Client: The target is a probable nicotinate-nucleotide adenylyltransferase from Desulfobulbaceae.

Target sequence: MERIGLFGGTFDPVHAGHLAIAEQAAEELRLDQVLFIPAADPPHKRKTWANYAQRVAMLEAALAGCDRFSISLIEAELPAPSYTVDTLRELRKRLTGQFYFLLGADSLLDIHLWHRFQDLLKLTKFIVISRPGIPLAAMRQAMERLPGPFLPDAAGMRWLRADGAEFILLINRLKEDVSSTVIREQFRRGKKTELRDD

Starting minibinder: MKKFLILFISDEDKPPEDINDDYGLFKKVKLPGDAGKILKEVIKELKKEDDLPDLIIVFADKDKSLEKVIKYYKKKGVNIKFIDKKQ

Predicted complex (target, then binder):
């Protein structure tokens, strides 16, 4: 059975952190592909820097040559607001395989409040990526509080419910060792110049 | 892992919130002059440091000076993708 990672986000723009997370998840969970799903109608009040088409174009450029990574435009086909459960139901009509939805640790804290959460658990397993401000202990506590019970493996990293719903906790391995470029700052606000490497 | 640089050339004063130092970087640049001159200067600095990324994504308003610089460096083997900010 094909193992399909689902990586939703605004991607405004995509950056190295997104790619590193997708690569780690694909490697550790042996995903056959990771499907990037840019948001067509992002839920935040703040404007995006780039419109949907521009964000897709940047994703295409960033993912070029990465055979395991592809882009789904499905959220542009759905009415706003796009709930994750509705997106996954539509994807289920088009794709055969086991879904693994990538989730930030901050979202784990409130995922039980997501629209039709119990239906969502039937559509996908979850991969939860740690964040510096949310230690592993807090992630495990969040798992204990979910409508369950979800039972951990010996390492406390894979959490399974009797019906097959599953959360897999991963420690983000993103390296700090990113090349940097000297940046020249010449003017006050609006006239300063700054260059950095990815 | 593929290494890339995103170069935002815009009149706006702040980069998008999604971009921060924890993820590797991009930058917003504004100078008196044009986007072509900025891109040329950036590439010269990267070449001088022997630090060219695998890809440079340029997000900027389209203009003829920028297009000439992009065309020139693409012929020199620099991998550049241009995204028109006004489209």
């Amino acid at each position: 059975m094909e193992r399909i990672g689902l990586f939703g986000g605004t991607f405004d723009p995509v950056h190295a952190g997104h790619l590193a997370i997708a690569e780690q998840a694909a490697e550790e969970l042996r995903l056959d592909q990771v499907l990037f799903i840019p948001a067509a109608d992002p839920p935040h009040k703040r404007k995006t820097w780039a419109n949907y088409a521009q964000r897709v174009a940047m994703l295409e450029a960033a993912l070029a040559g990465c055979d395991r990574f592809s882009i789904s435009l499905i959220e542009a086909e759905l009415p706003a607001p796009s709930y994750t459960v509705d997106t996954l139901r539509e994807l289920r009509k088009r794709l055969t395989g086991q879904f693994y939805f990538l989730l930030g640790a901050d979202s784990l804290l409130d995922i039980h409040l997501w629209h039709r959460f119990q239906d969502l658990l039937k559509l996908t397993k979850f991969i939860v990526i740690s964040r510096p401000g949310i230690p592993l202990a807090a992630m495990r506590q969040a798992m204990e509080r979910l409508p369950g019970p979800f039972l951990p493996d010996a390492a406390g990293m894979r959490w399974l419910r009797a019906d097959g719903a599953e959360f897999i906790l991963l420690i983000n391995r993103l390296k700090e060792d990113v090349s940097s470029t000297v940046i020249r700052e010449q003017f006050r606000r609006g006239k300063k110049t700054e260059l950095r490497d990815d | 892992m593929k290494k890339f640089l995103i170069l935002f050339i815009s009149d706006e004063d702040k980069p998008p919130e999604d971009i921060n130092d924890d993820y590797g970087l991009f930058k917003k640049v504004k100078l008196p002059g044009d986007a072509g001159k900025i891109l040329k200067e950036v590439i010269k600095e990267l070449k001088k440091e022997d630090d060219l990324p695998d890809l440079i994504i340029v997000f900027a308003d389209k203009d003829k000076s920028l297009e000439k610089v992009i065309k020139y460096y693409k012929k020199k083997g620099v991998n550049i993708k241009f995204i028109d900010k006004k489209q």

All structures and binding effects discussed here are computed, not measured. What does G24S do in the binder?

Consultant: Predicted binding is improved, and this mutant becomes the parent. Neither glycine nor serine at this loop position holds a lasting target contact, but the binder shifts and its D22 gains a salt bridge to target R184. Serine may act indirectly by restricting the loop's flexibility.

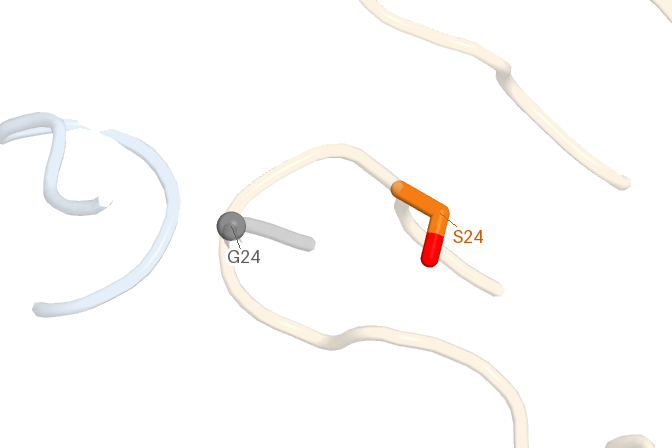
G24S, with the old binder overlaid on the new pose: old side chain gray, new orange, and no target residue (otherwise blue) near enough to draw. Dashes in these pictures mark polar contacts in a single prediction; a bond that most other predictions lack is treated as absent in the text.

Client: What about P16G/D21E/D22N?

Consultant: It comes out behind in the prediction. Glycine gives up the proline's contact with target W49, and neutral asparagine loses the aspartate's salt bridges to target R184 and R188. Binder position 21 grazes target R184 either way. The pose also moves, and no single substitution can be blamed.

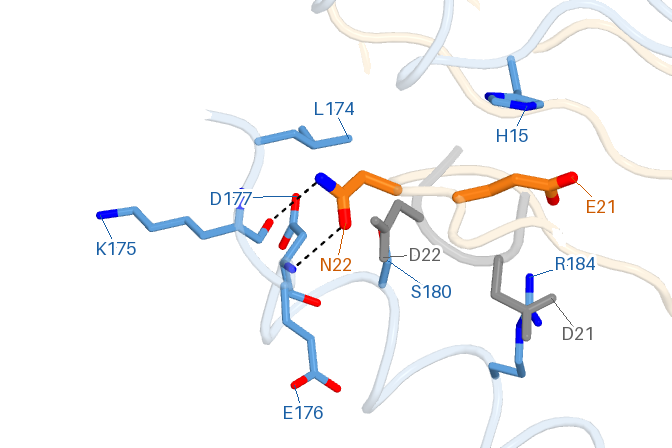
D21E and D22N, overlaid on the new pose, near target L174, D177 and R184.

Client: And I6M/D22A/Y23Q?

Consultant: Predicted binding is about unchanged, so the parent stays. As the binder repositions, residue 6 trades target P13 for M58, while residue 23 keeps target A16 but leaves H15 and G17. Alanine at 22 rests against target S180 and forms no salt bridges, suggesting those are dispensable or their loss is offset here.

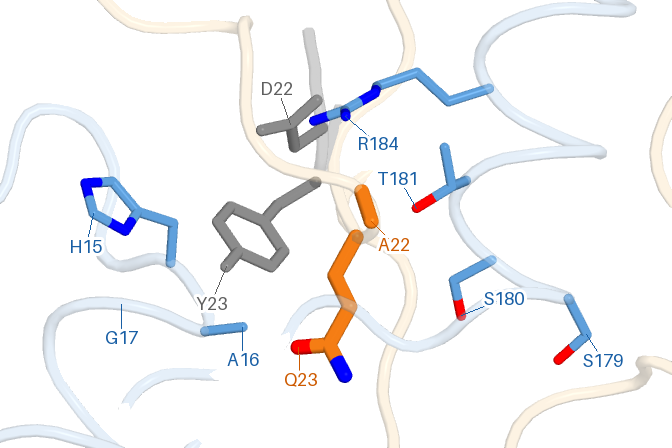
D22A and Y23Q with target H15, A16, S180 and R184.

Client: How does I6T fare?

Consultant: Predicted affinity increases, and the substitution is kept. In the binder's first strand, threonine preserves isoleucine's packing against target P13 and adds a hydrogen bond to the backbone of target V14. A branched side chain that also carries a hydroxyl plausibly suits this mix of nonpolar surface and accessible backbone.

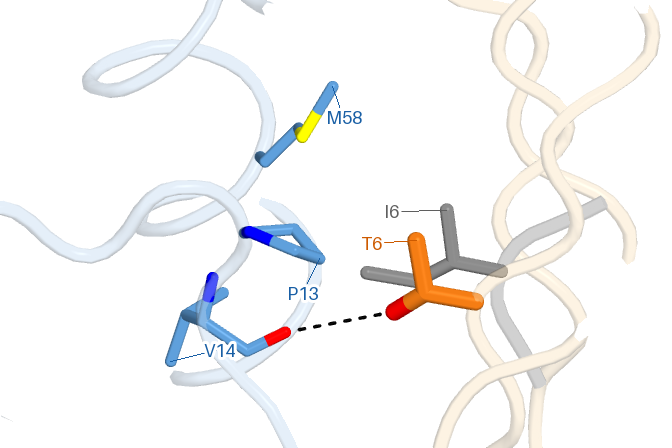
I6T with target P13, V14 and M58.

Client: Does S24T change anything?

Consultant: The prediction is essentially level, and serine stays. In this parent, serine brushes target P13, H15, I183 and F187. Threonine, with its extra methyl group, sits more firmly against that proline, to no evident benefit.

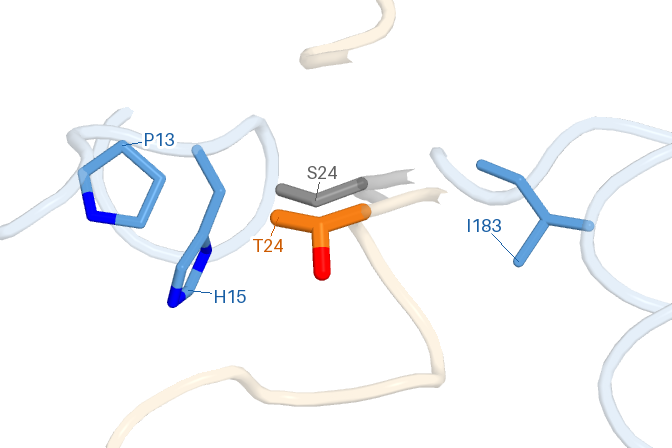
S24T with target P13, H15 and I183.

Client: What happens with F4I?

Consultant: It comes out ahead in the prediction and is the new parent. Phenylalanine in the first strand spans target V14, H15, A16, L19 and A62, whereas isoleucine keeps only the last two. Binder K2 gains target L19 and binder I19 gains target W49, though binder T6 loses its hydrogen bond. These exchanges don't clearly explain the gain; isoleucine's beta-branched shape may suit the strand.

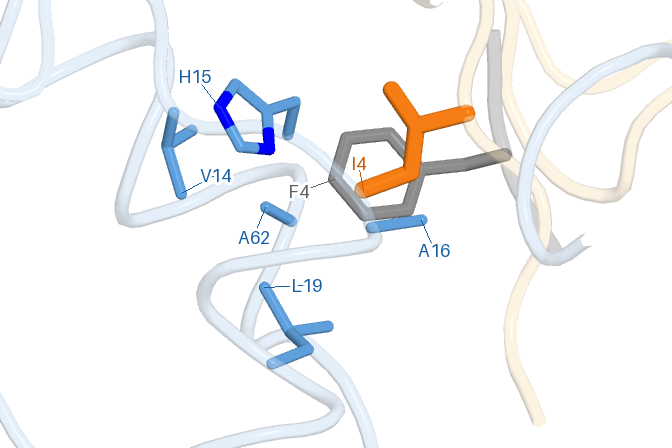
F4I with target V14, H15, A16, L19 and A62.

Client: What about the reversal, S24G?

Consultant: Predicted binding is reduced, so serine remains. Its light touch on target P13 disappears, the pose moves, and binder M1 leaves target V178. Serine now outperforms glycine in two backgrounds, consistent with a benefit from a less flexible loop.

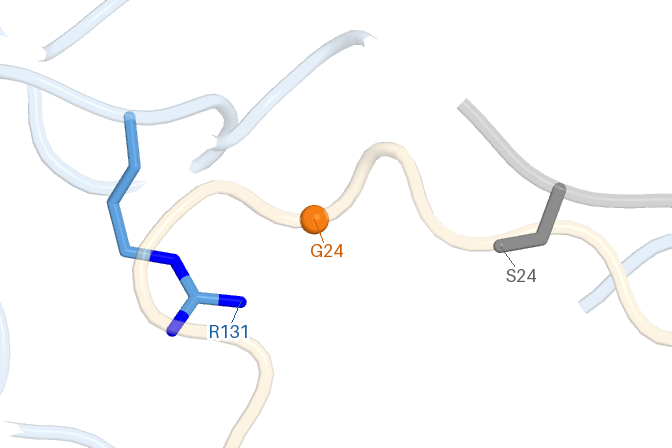
S24G, overlaid on the new pose, with target R131.

Client: And next door, Y23T?

Consultant: Predicted affinity decreases, and the parent stands. This loop tyrosine lies across target H15, A16, V178 and S179, while threonine reaches only the histidine. The ring's breadth probably helps, although glutamine is tolerated within I6M/D22A/Y23Q, so an aromatic may not be essential.

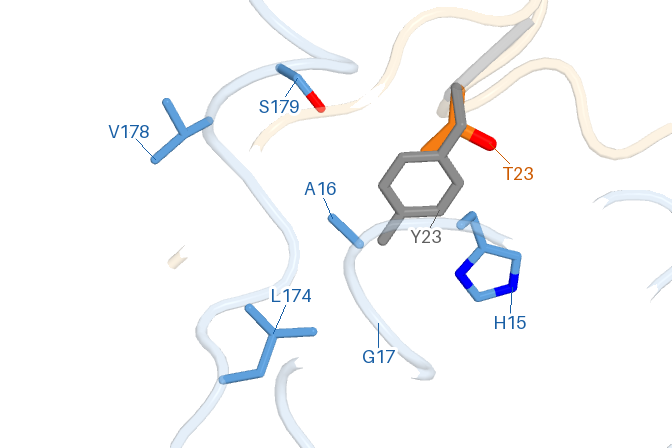
Y23T with target H15, A16, V178 and S179.

Client: How does I4P/F8L/I83L do?

Consultant: It falls far behind in the prediction and is dropped. In the parent, these strand residues meet target L19 and A62, P13 and W49, and Q54, A57 and M58, respectively. The mutant cannot be placed reliably, so its contacts are unknown. Proline is a suspect because it lacks the backbone NH used in strand pairing, but its effect isn't isolated.

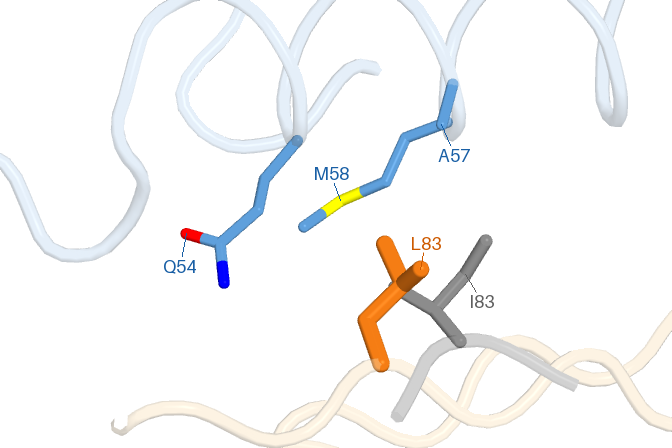
I83L with target Q54, A57 and M58.

Client: What does K3M do?

Consultant: Predicted binding hardly changes, and lysine stays. This first-strand position swaps target V178 for A16 and S179. Binder K2 gains a hydrogen bond to the target A61 backbone while binder D51 loses one to target S180, so the effects may cancel.

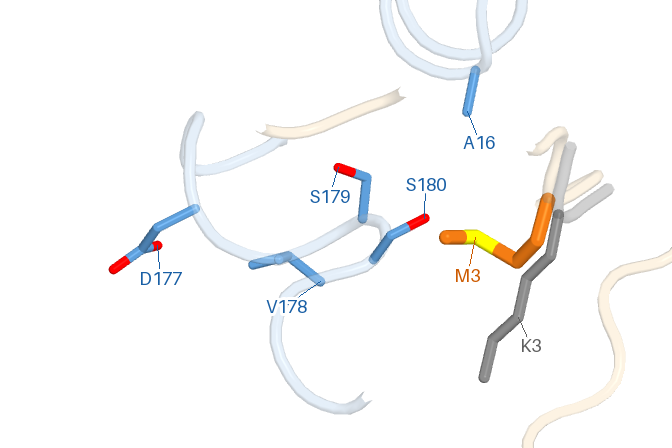
K3M with target A16, V178 and S179.

Client: And F8A?

Consultant: Predicted affinity holds about steady, leaving the parent in place. Phenylalanine contacts target P13 and W49, and alanine retains only the tryptophan. A large ring appears unnecessary at this strand position.

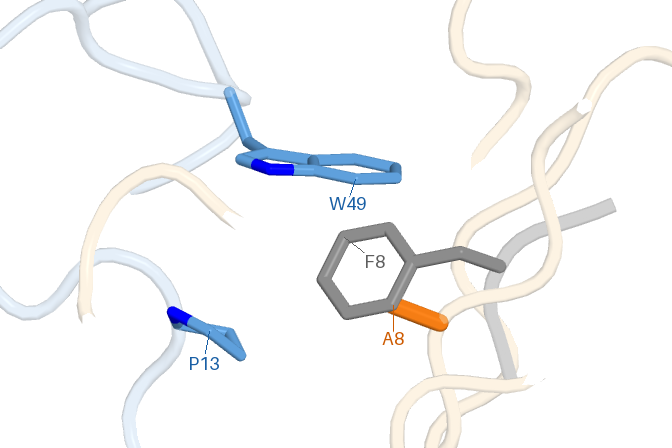
F8A with target P13 and W49.

Client: What about E45D, in the binder's first helix?

Consultant: It roughly ties in the prediction and isn't kept. Glutamate only skims target Q186, and the shorter aspartate has no persistent partner, so there is probably little to lose.

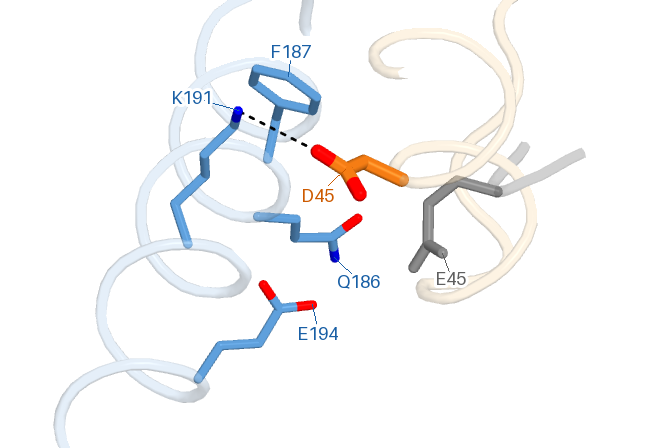
E45D with target Q186, F187, K191 and E194.

Client: How does I4L compare?

Consultant: Predicted binding is reduced, so isoleucine stays. Leucine keeps target L19 but exchanges A62 for H15. Binder T6 recovers its hydrogen bond, while binder I19 loses target W49 and binder D51 loses a hydrogen bond to target V182. The two side chains are isomers, which points to shape: branching near the backbone may fit this strand better.

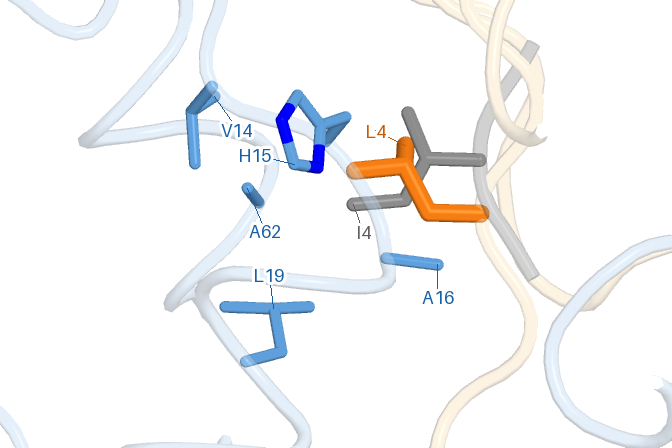
I4L with target H15, L19 and A62.

Client: What comes of T6I/E49K/D61E?

Consultant: Predicted affinity decreases sharply, and the parent is retained. Isoleucine touches target H15 as well as P13 but has no hydroxyl. The charge reversal at binder helix position 49 removes its contact with target V182, and binder D51 loses its bond to that residue's backbone. Binder loop position 61 stays off the interface. Their shares of the drop can't be separated.

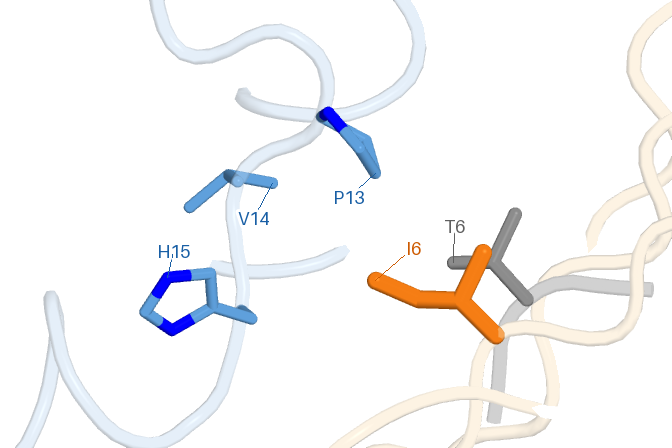
T6I with target P13, V14 and H15.

Client: And S24R?

Consultant: Predicted binding is greatly reduced, so serine stays. Arginine presses against target P13, which serine merely brushes, but the binder shifts. It loses contacts with target V178, S180 and I183, and binder D22 ends up near target D177, another negative charge. The long, charged side chain may not fit the parent's pose.

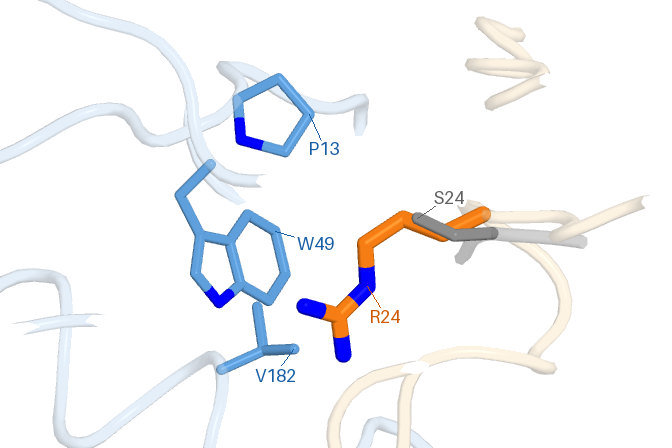
S24R with target P13, W49 and V182.

Client: What does K30Q give?

Consultant: This mutant comes out behind in the prediction and is set aside. The loop lysine lightly touches target D197, whereas glutamine grazes target W49 in an altered pose, with binder F8 off target P13. Losing the positive charge may matter, but such faint contacts leave the cause uncertain.

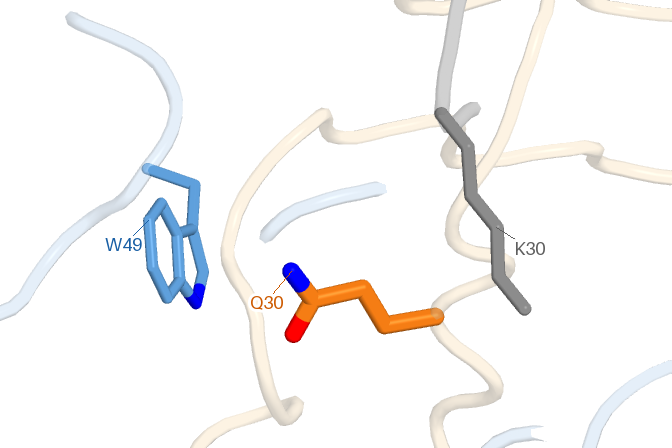
K30Q, overlaid on the new pose, with target W49.

Client: How about F8L/P15K/D84T?

Consultant: Predicted binding is improved, and all three substitutions are kept. Leucine retains phenylalanine's contacts with target P13 and W49, lysine at loop position 15 loses a glancing contact with that tryptophan, and binder strand residue 84 keeps its backbone hydrogen bond to target Q54. Binder I4 gains target H15 and A16, but it does so in less successful mutants too. The contacts don't explain the gain or single out a substitution.

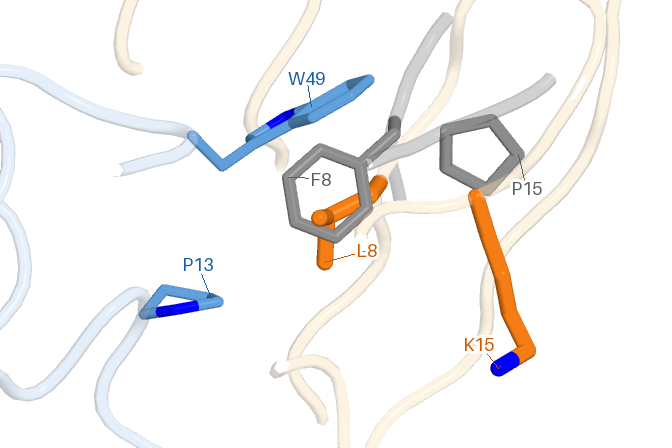
F8L and P15K with target P13 and W49.

Client: Which design is best overall?

Consultant: That last mutant, carrying F4I/I6T/F8L/P15K/G24S/D84T. It comes out far ahead of the start in the prediction, with a confidently modelled interface.

Its sequence: MKKILTLLISDEDKKPEDINDDYSLFKKVKLPGDAGKILKEVIKELKKEDDLPDLIIVFADKDKSLEKVIKYYKKKGVNIKFITKKQ

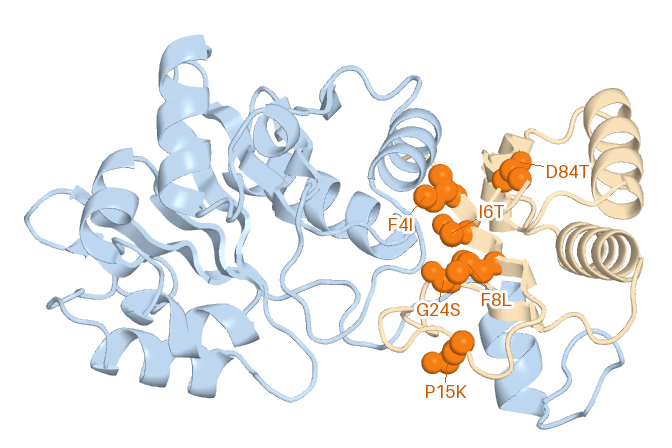
The final complex, with the target pale blue, the binder pale orange and side chains differing from the start as orange spheres.

Client: What does this target want from a binder?

Consultant: The predictions favor compact, largely nonpolar side chains along the binder's first strand. Position 4 prefers isoleucine to phenylalanine or leucine, against target H15, A16 and L19. Position 6 favors threonine, which meets target P13 and can hydrogen-bond to the V14 backbone. Position 8, beside target W49, accepts leucine or even alanine.

In the binder's loop, they favor tyrosine over threonine at 23, against target H15, and serine or threonine at 24. Binder F59 and I83 offer hydrophobic surface to target Q54 and M58, while binder K2 and the backbone of 84 and 85 supply hydrogen bonds, though none of these positions is varied alone.

The predictions argue against glycine or arginine at 24, glutamine at 30 and, less certainly because they come with other substitutions, proline at 4 and lysine at 49. Extra contact alone does not reliably raise predicted affinity.